How does a binder grip a helical surface where acidic side chains lie among exposed aromatic rings? Carboxylates are costly to pull out of water without a polar partner, while rings are best covered by something nonpolar. This site on an RNA polymerase sigma-70 factor from Sphingobacteriaceae presents both to a nanobody.

The target sequence, which may be one domain of the protein: MTEYKLYDDQHLVQLMRSDERAFAEIYDRYWDKMLGVAYNRLGNLEEAEECVQDVLYKLWKLREDLDLVSLELRSYLARAIRNQAFNILDRRYRERVKHGNYTPTEDIYLLSPERELIIRELQQQIDDSINALPPQCQLVFKLSRQQGLSNKEIAETLNLSENTVKSHLKKANKDIQGNIKLLTTLVFFYTFL

The starting nanobody: QVQLQESGGGLVQAGGSLRLSCATSTHLRSLFAVAWFRQAPGKEREFVAVLNIMFGTTDYANSVKNRFTISRDNAKNTVYLQMNSLKPEDTAVYYCAALRRRGDTTDPSEYNNWGQGTQVTVSS

Here is the predicted structure of the unmutated complex.
Amino acid sequence: MTEYKLYDDQHLVQLMRSDERAFAEIYDRYWDKMLGVAYNRLGNLEEAEECVQDVLYKLWKLREDLDLVSLELRSYLARAIRNQAFNILDRRYRERVKHGNYTPTEDIYLLSPERELIIRELQQQIDDSINALPPQCQLVFKLSRQQGLSNKEIAETLNLSENTVKSHLKKANKDIQGNIKLLTTLVFFYTFL
Amino acid sequence: QVQLQESGGGLVQAGGSLRLSCATSTHLRSLFAVAWFRQAPGKEREFVAVLNIMFGTTDYANSVKNRFTISRDNAKNTVYLQMNSLKPEDTAVYYCAALRRRGDTTDPSEYNNWGQGTQVTVSS
Repeated sequence: MTEYKLYDDQHLVQLMRSDERAFAEIYDRYWDKMLGVAYNRLGNLEEAEECVQDVLYKLWKLREDLDLVSLELRSYLARAIRNQAFNILDRRYRERVKHGNYTPTEDIYLLSPERELIIRELQQQIDDSINALPPQCQLVFKLSRQQGLSNKEIAETLNLSENTVKSHLKKANKDIQGNIKLLTTLVFFYTFL
Repeated sequence: QVQLQESGGGLVQAGGSLRLSCATSTHLRSLFAVAWFRQAPGKEREFVAVLNIMFGTTDYANSVKNRFTISRDNAKNTVYLQMNSLKPEDTAVYYCAALRRRGDTTDPSEYNNWGQGTQVTVSS
């Protein structure tokens, strides 16, 4: 049994060239981090979600062509998000220039200590949202998302039915998504002045 | 918000075929998965078929394996469900749903983008 949650980024990058499960771990590890970065640049949650999905899709599609050995995965993903966000902003700019209204705005985003703090604050608010769940719902969610246990394994560990485990996961996922949207909006409002 | 519009439902005799379409408002490649669910009167919504866009794979409920085929047309941003050898038990409202991030693709509670549904009725 391969527990990719225990692998560091460098090993996952090597394995993802031939193993969908290694890529799935990268996806799960970085989705929320990238969403925060994308939202901070775009100010629109749906565009940020599309931006992250596009970056991850391209990473998977081009996995054999990319030289990721020379770059840390986190830094690569941050730059890929910046580039994709820039493409979206450039498209907005070209539409505005067609209407004669704007000069270009350079939107410089770097993976700086301040930006890492914003990402960590989004992670903390997600953790706080998890901690606000009913206790059994919280435990089920943590075992599933953070330890990678199947619904059957969770049911056995907690002495619950699989249907009860599924019900807890459905509620937890719905509540966490709502809190992510709220936090992304608030972080944007206070981070860009 | 991904908007989804189903079409192609109707009345068909047992043994017949129908093809359902699900048009999406966004490029398919920006989605993690597109799935079909169905709900018969008095029953819960159940998984039928899924196209995992990220990995290019498909999965089917056991009750429809080898009779239903899910496919896509990227140029039209449309996902199809070809339904062959239809049975009266297949009578239901069929819903298209989209998943924007990785999750359990067979669980309807994971999906937050749904079409309005299309009725399929299979008569004896």

Residues are numbered sequentially along each chain, with no antibody scheme. All structures and effects on binding here are computed, not measured. Each mutant is made from the template, meaning the best design so far, and compared with it.

Does S109N improve binding over the template? No, predicted binding is on a par. Position 109 lies in the binder's CDR3 and makes no lasting contact with the target as either Ser or Asn, so this exchange of small polar residues probably goes unnoticed.

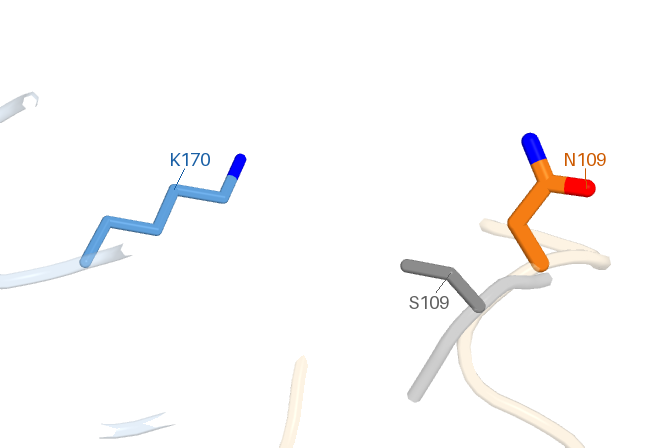
S109N is shown near target Lys170, with the old side chain gray, the new one orange and target residues blue. The close-ups each come from a single predicted structure, whose polar contacts are dashed; the text counts only contacts that most of the models share.

Does F32I+R101L reduce binding? Yes, the predicted drop is large. In the template, Phe32 of CDR1 rests against target Tyr27, while Arg101 of CDR3 lies on target Trp31 and forms a salt bridge with target Asp32. The mutant cannot be placed reliably on the target. Ile lacks the flat ring and Leu the charge, but either substitution could be responsible.

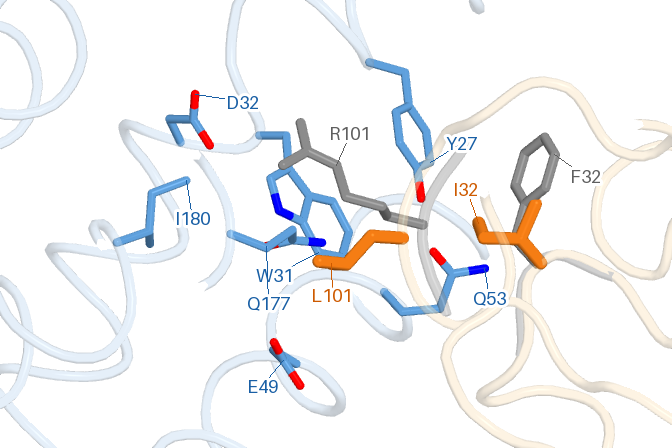
F32I+R101L is laid onto the template's pose, with target Tyr27, Trp31 and Asp32 among the residues drawn.

Is S30R+F32L a gain or a loss? Seemingly a large loss, as modelled. The binder's Ser30, in CDR1, only grazes target Glu50, Gln53 and Asp54. An Arg might suit those acids, but it adds bulk just as Phe32 gives up its ring against target Tyr27. No dependable binding mode emerges, and the two effects cannot be separated.

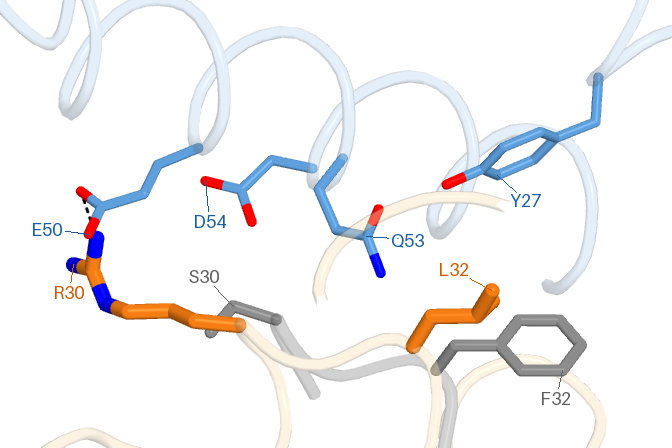
S30R+F32L is shown with target Tyr27, Glu50, Gln53 and Asp54.

Does R100H+R101F compromise binding? Yes, severely, in the prediction. Arg100 of CDR3 hydrogen-bonds to the backbone of target Glu46 and pairs with target Glu49, and its neighbor Arg101 pairs with target Asp32. His is shorter and mostly neutral, and Phe is uncharged, so the loss of these ion pairs may be why the mutant's position is uncertain.

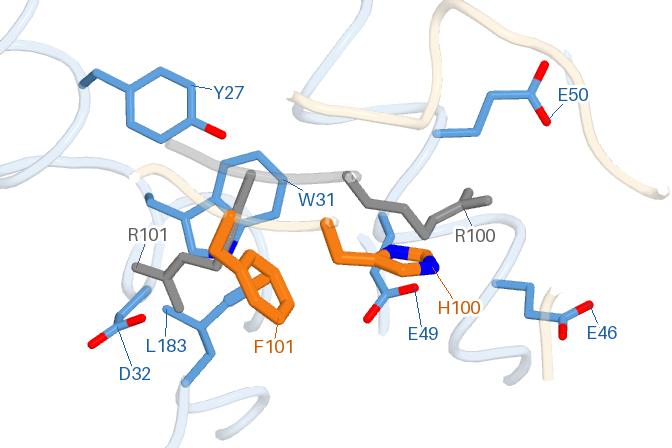
R100H+R101F is shown with target Trp31, Asp32, Glu46 and Glu49.

Any binding benefit from R102F? None; it is predicted to be a major liability. Arg102 of CDR3 lies against target Ala24 and Tyr27, makes a backbone hydrogen bond with Tyr27 and forms a salt bridge with target Asp28. Phe could supply nonpolar surface but offers the carboxylate nothing, a plausible reason that no convincing complex forms.

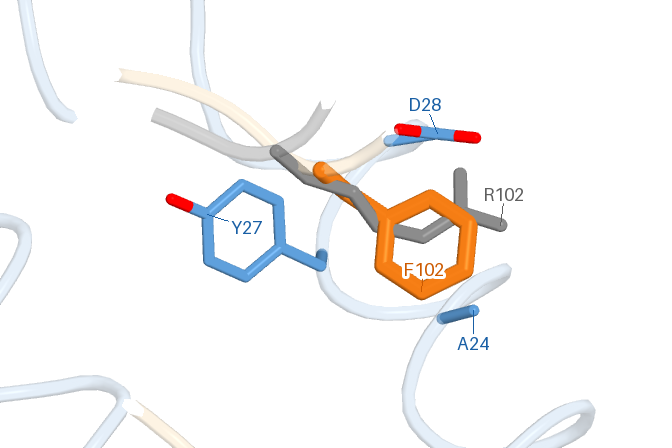
R102F is shown with target Ala24, Tyr27 and Asp28.

Does F55R+R101I bind better than the template? No, predicted binding declines. Phe55 of CDR2 normally nestles against target Glu20, Phe23 and Trp60. The mutant puts a charge into that largely aromatic patch and removes the one facing target Asp32. Its placement is unreliable, and both substitutions are suspects.

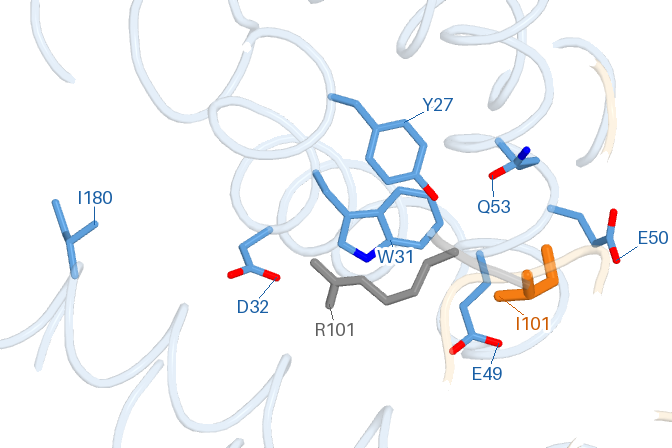
R101I, one of the pair, is shown with target Tyr27, Trp31 and Asp32.

Does R29N weaken binding? Yes, the model has it falling sharply. Arg29 of CDR1 pairs with target Asp54 and leans on target Tyr57, although it also sits near the like charge of target Lys58. With Asn, the binder finds no clear orientation. The short amide may cover too little surface here, and this result alone cannot say whether size or charge matters more.

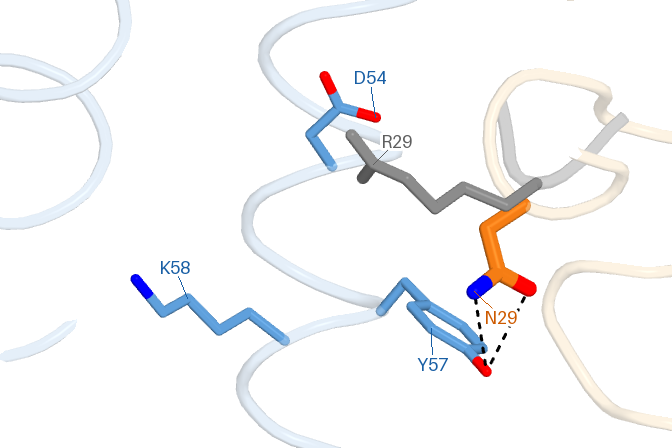
R29N is shown with target Asp54, Tyr57 and Lys58.

Is R101F by itself a gain or a loss? A heavy predicted loss, again without a trustworthy complex. A ring might stack on target Trp31, but Arg can both lie along that indole and pair with target Asp32, which seems to be what the position needs. This substitution is enough to account for the R100H+R101F result, leaving the effect of R100H unknown.

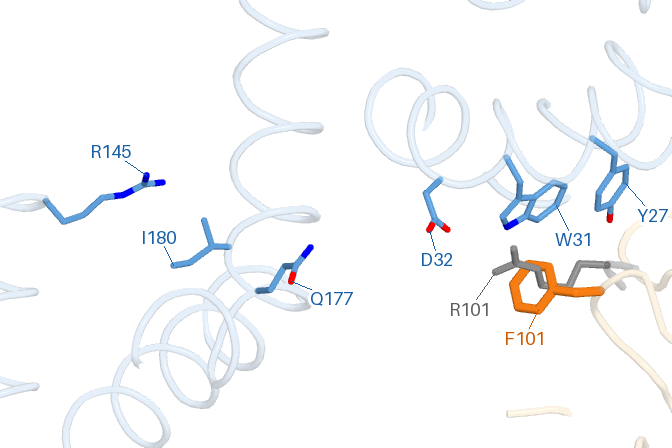
R101F is shown with target Tyr27, Trp31 and Asp32.

Does R29L+R102Y compromise binding? Yes, by a wide computed margin. The mutant gives up the Arg side chains facing target Asp54 and Asp28, and its docking is uncertain. The result echoes R102F, suggesting that a hydroxyl does not make a ring acceptable at binder position 102, but the share due to R29L is unknown.

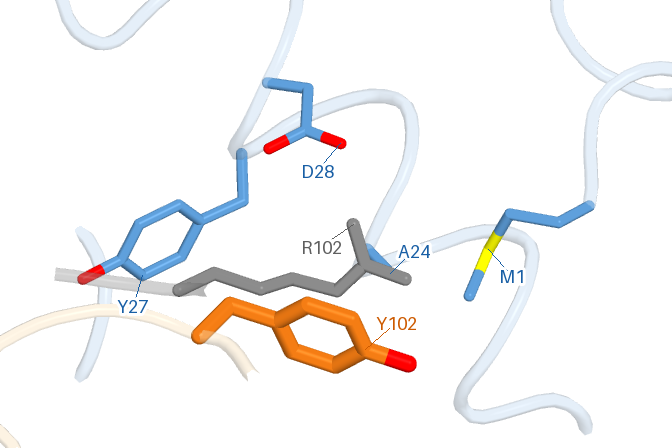
R102Y, one of the pair, is shown with target Ala24, Tyr27 and Asp28.

Any benefit from F55R alone? None; it is a predicted liability, and the binder again lacks a well-defined position. Although target Glu20 offers a possible charge partner, target Phe23 and Trp60 appear to prefer the nonpolar ring of the binder's Phe55.

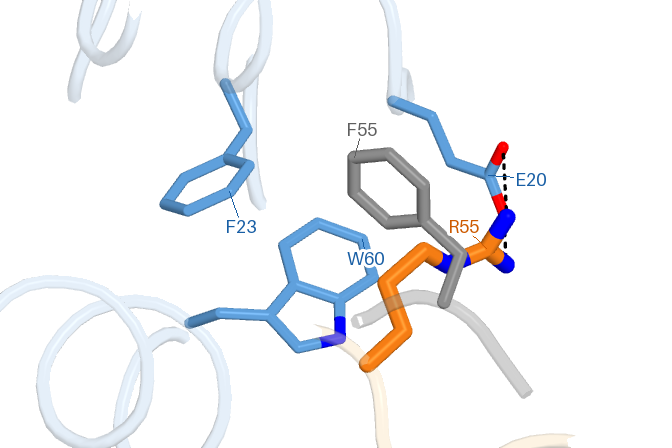
F55R is shown with target Glu20, Phe23 and Trp60.

Does T26S improve on the template? No, computed binding is about level. Thr26 of CDR1 hydrogen-bonds to target Glu50, whereas Ser holds no steady contact. The salt bridge from binder Arg29 to target Asp54 also disappears, so neither interaction seems essential.

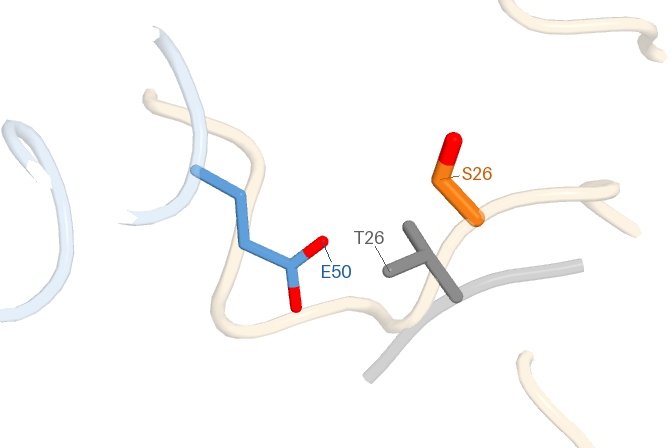
T26S is shown with target Glu50.

Does H27R reduce binding? No, it increases predicted binding, and this mutant becomes the template. His27 of CDR1 has no persistent contact, but Arg lies against target Glu50 and forms salt bridges with it and target Asp54. Reaching these acids with a long, positive side chain apparently outweighs the nearby like charge of target Arg91.

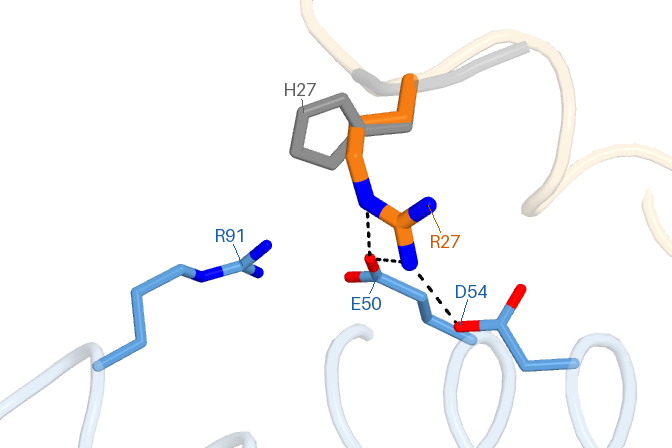
H27R is shown with target Glu50, Asp54 and Arg91, the old binder laid onto the new pose.

Is T26R a gain or a loss? Seemingly neither; the prediction is a wash. In this template the binder's Thr26 has no steady contact, while Arg lies on target Glu46 and pairs with target Glu49. The binder shifts, however. Its Arg27 takes over from framework Gln1 in making a backbone hydrogen bond with Glu46 but lets go of target Asp54, and its Arg29 moves from target Tyr57 to Glu50. These exchanges may cancel, and the substitution is not kept.

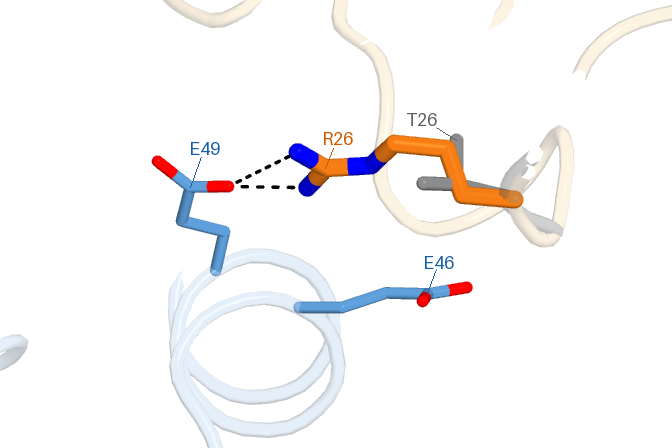
T26R is shown with target Glu46 and Glu49, the old binder laid onto the new pose.

Does T26R+M54F compromise binding? No, it is a predicted improvement, and both substitutions enter the template. The binder's Met54, in CDR2, sits among target Phe23, Tyr27, Leu56 and Tyr57. Phe keeps these contacts and adds target Gln53, plausibly filling the hydrophobic patch more fully.

Binder Arg26 again pairs with target Glu49, and the binder shifts much as before, with its Arg27 leaving target Asp54 for Glu46 and its Arg29 coming off target Tyr57. Since T26R alone makes little difference, M54F is the likely source of the gain, though it may depend on having Arg26 present.

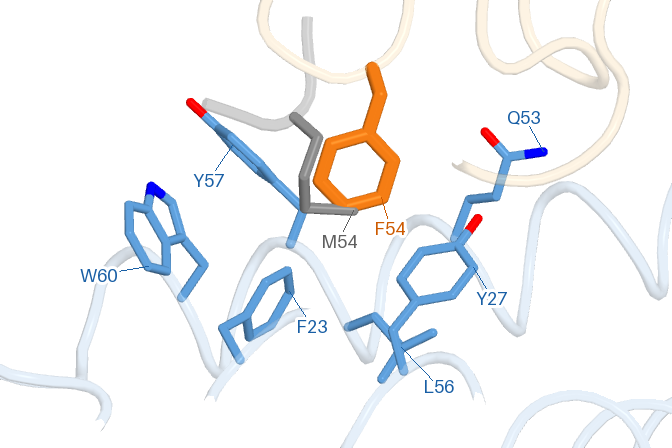
M54F, one of the pair, is shown with target Phe23, Tyr27, Gln53, Leu56, Tyr57 and Trp60.

Any benefit from R102G? None; the computed penalty is large. Gly makes a backbone hydrogen bond with target Tyr27, but the side-chain packing on target Ala24 and Tyr27 is gone, as is the salt bridge to target Asp28. With Phe also faring badly, this CDR3 position appears to need charge as well as bulk.

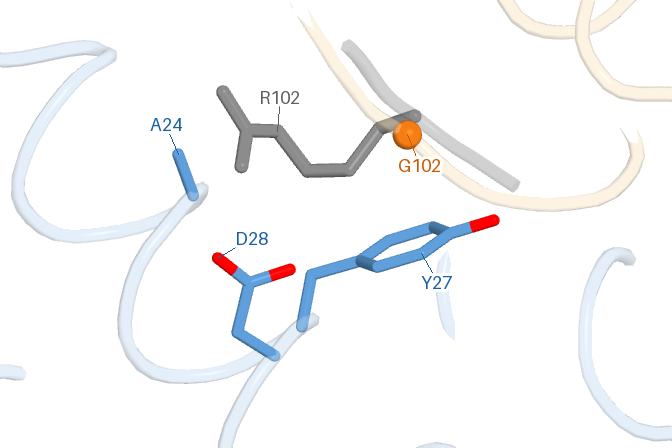
R102G is shown with target Ala24, Tyr27 and Asp28.

Does R29F bind better than the template? No, modelled binding is much the same. Binder Arg29 now lies on target Glu50 and pairs with target Asp54, and Phe keeps only the packing. Elsewhere, binder Ser30 trades a backbone hydrogen bond with target Gln53 for contact with Glu50, Phe55 gains contact with target Glu20 and Phe23, and Arg27 loses its packing and salt bridge with target Glu46. Set beside R29N in the original template, this suggests that size matters more than charge here. The template is unchanged.

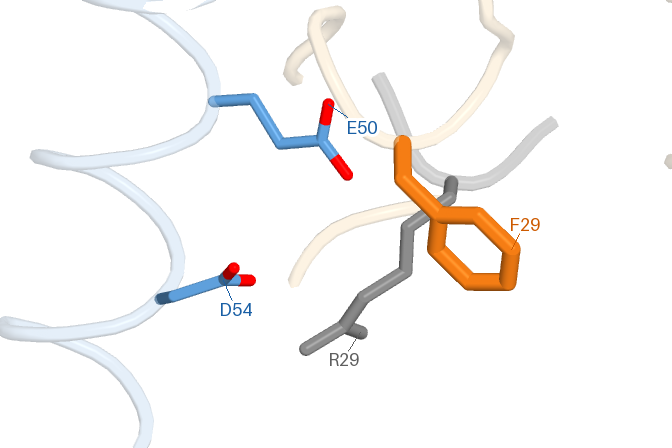
R29F is shown with target Glu50 and Asp54.

Does R29Y reduce binding? No, predicted binding rises, and the substitution is kept. Like Phe, Tyr lies on target Glu50 and forgoes the salt bridge to target Asp54. Binder Ser30 makes the same trade, Phe55 gains contact with target Phe23, and Arg27 loses its ion pair with target Glu46. A polar-tipped ring may suit these acidic surroundings, but no hydrogen bond from the hydroxyl appears, and the contacts do not clearly explain its edge over Phe.

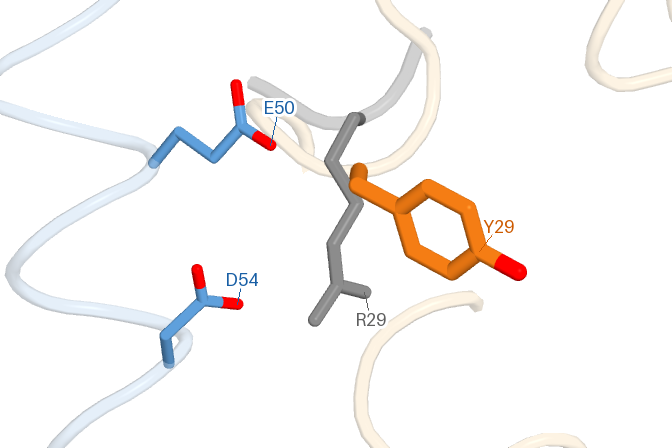
R29Y is shown with target Glu50 and Asp54.

The best design overall carries T26R+H27R+R29Y+M54F. Its interface is modelled with confidence, and it is predicted to bind far better than the starting nanobody.

Its sequence: QVQLQESGGGLVQAGGSLRLSCATSRRLYSLFAVAWFRQAPGKEREFVAVLNIFFGTTDYANSVKNRFTISRDNAKNTVYLQMNSLKPEDTAVYYCAALRRRGDTTDPSEYNNWGQGTQVTVSS

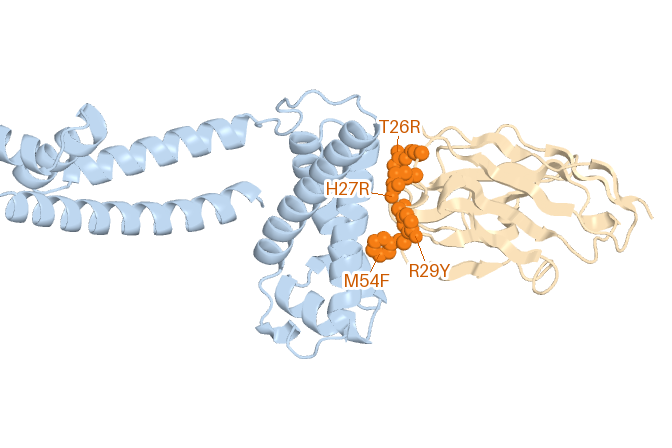
The final complex is shown with the target pale blue, the binder pale orange and the side chains that differ from the start as orange spheres.

What does this target want from a binder? The predictions favor Arg where acids lie within reach, above all at binder position 101, against target Trp31 and Asp32, and at 102, against target Ala24, Tyr27 and Asp28. Arg27 adds a useful pairing with target Glu50. Arg26 and Arg100 both meet target Glu49, though neither is shown to help by itself.

They also favor rings: Phe at binder positions 54 and 55 over the patch formed by target Phe23, Tyr27, Leu56, Tyr57 and Trp60, and Tyr at 29 against target Glu50. The binder's Phe32 seems worth keeping on target Tyr27, although it is only ever replaced alongside another substitution. The predictions argue against uncharged residues at 101 or 102, Arg at 55 and a small side chain such as Asn at 29, while conservative swaps at 26 and 109 make little difference.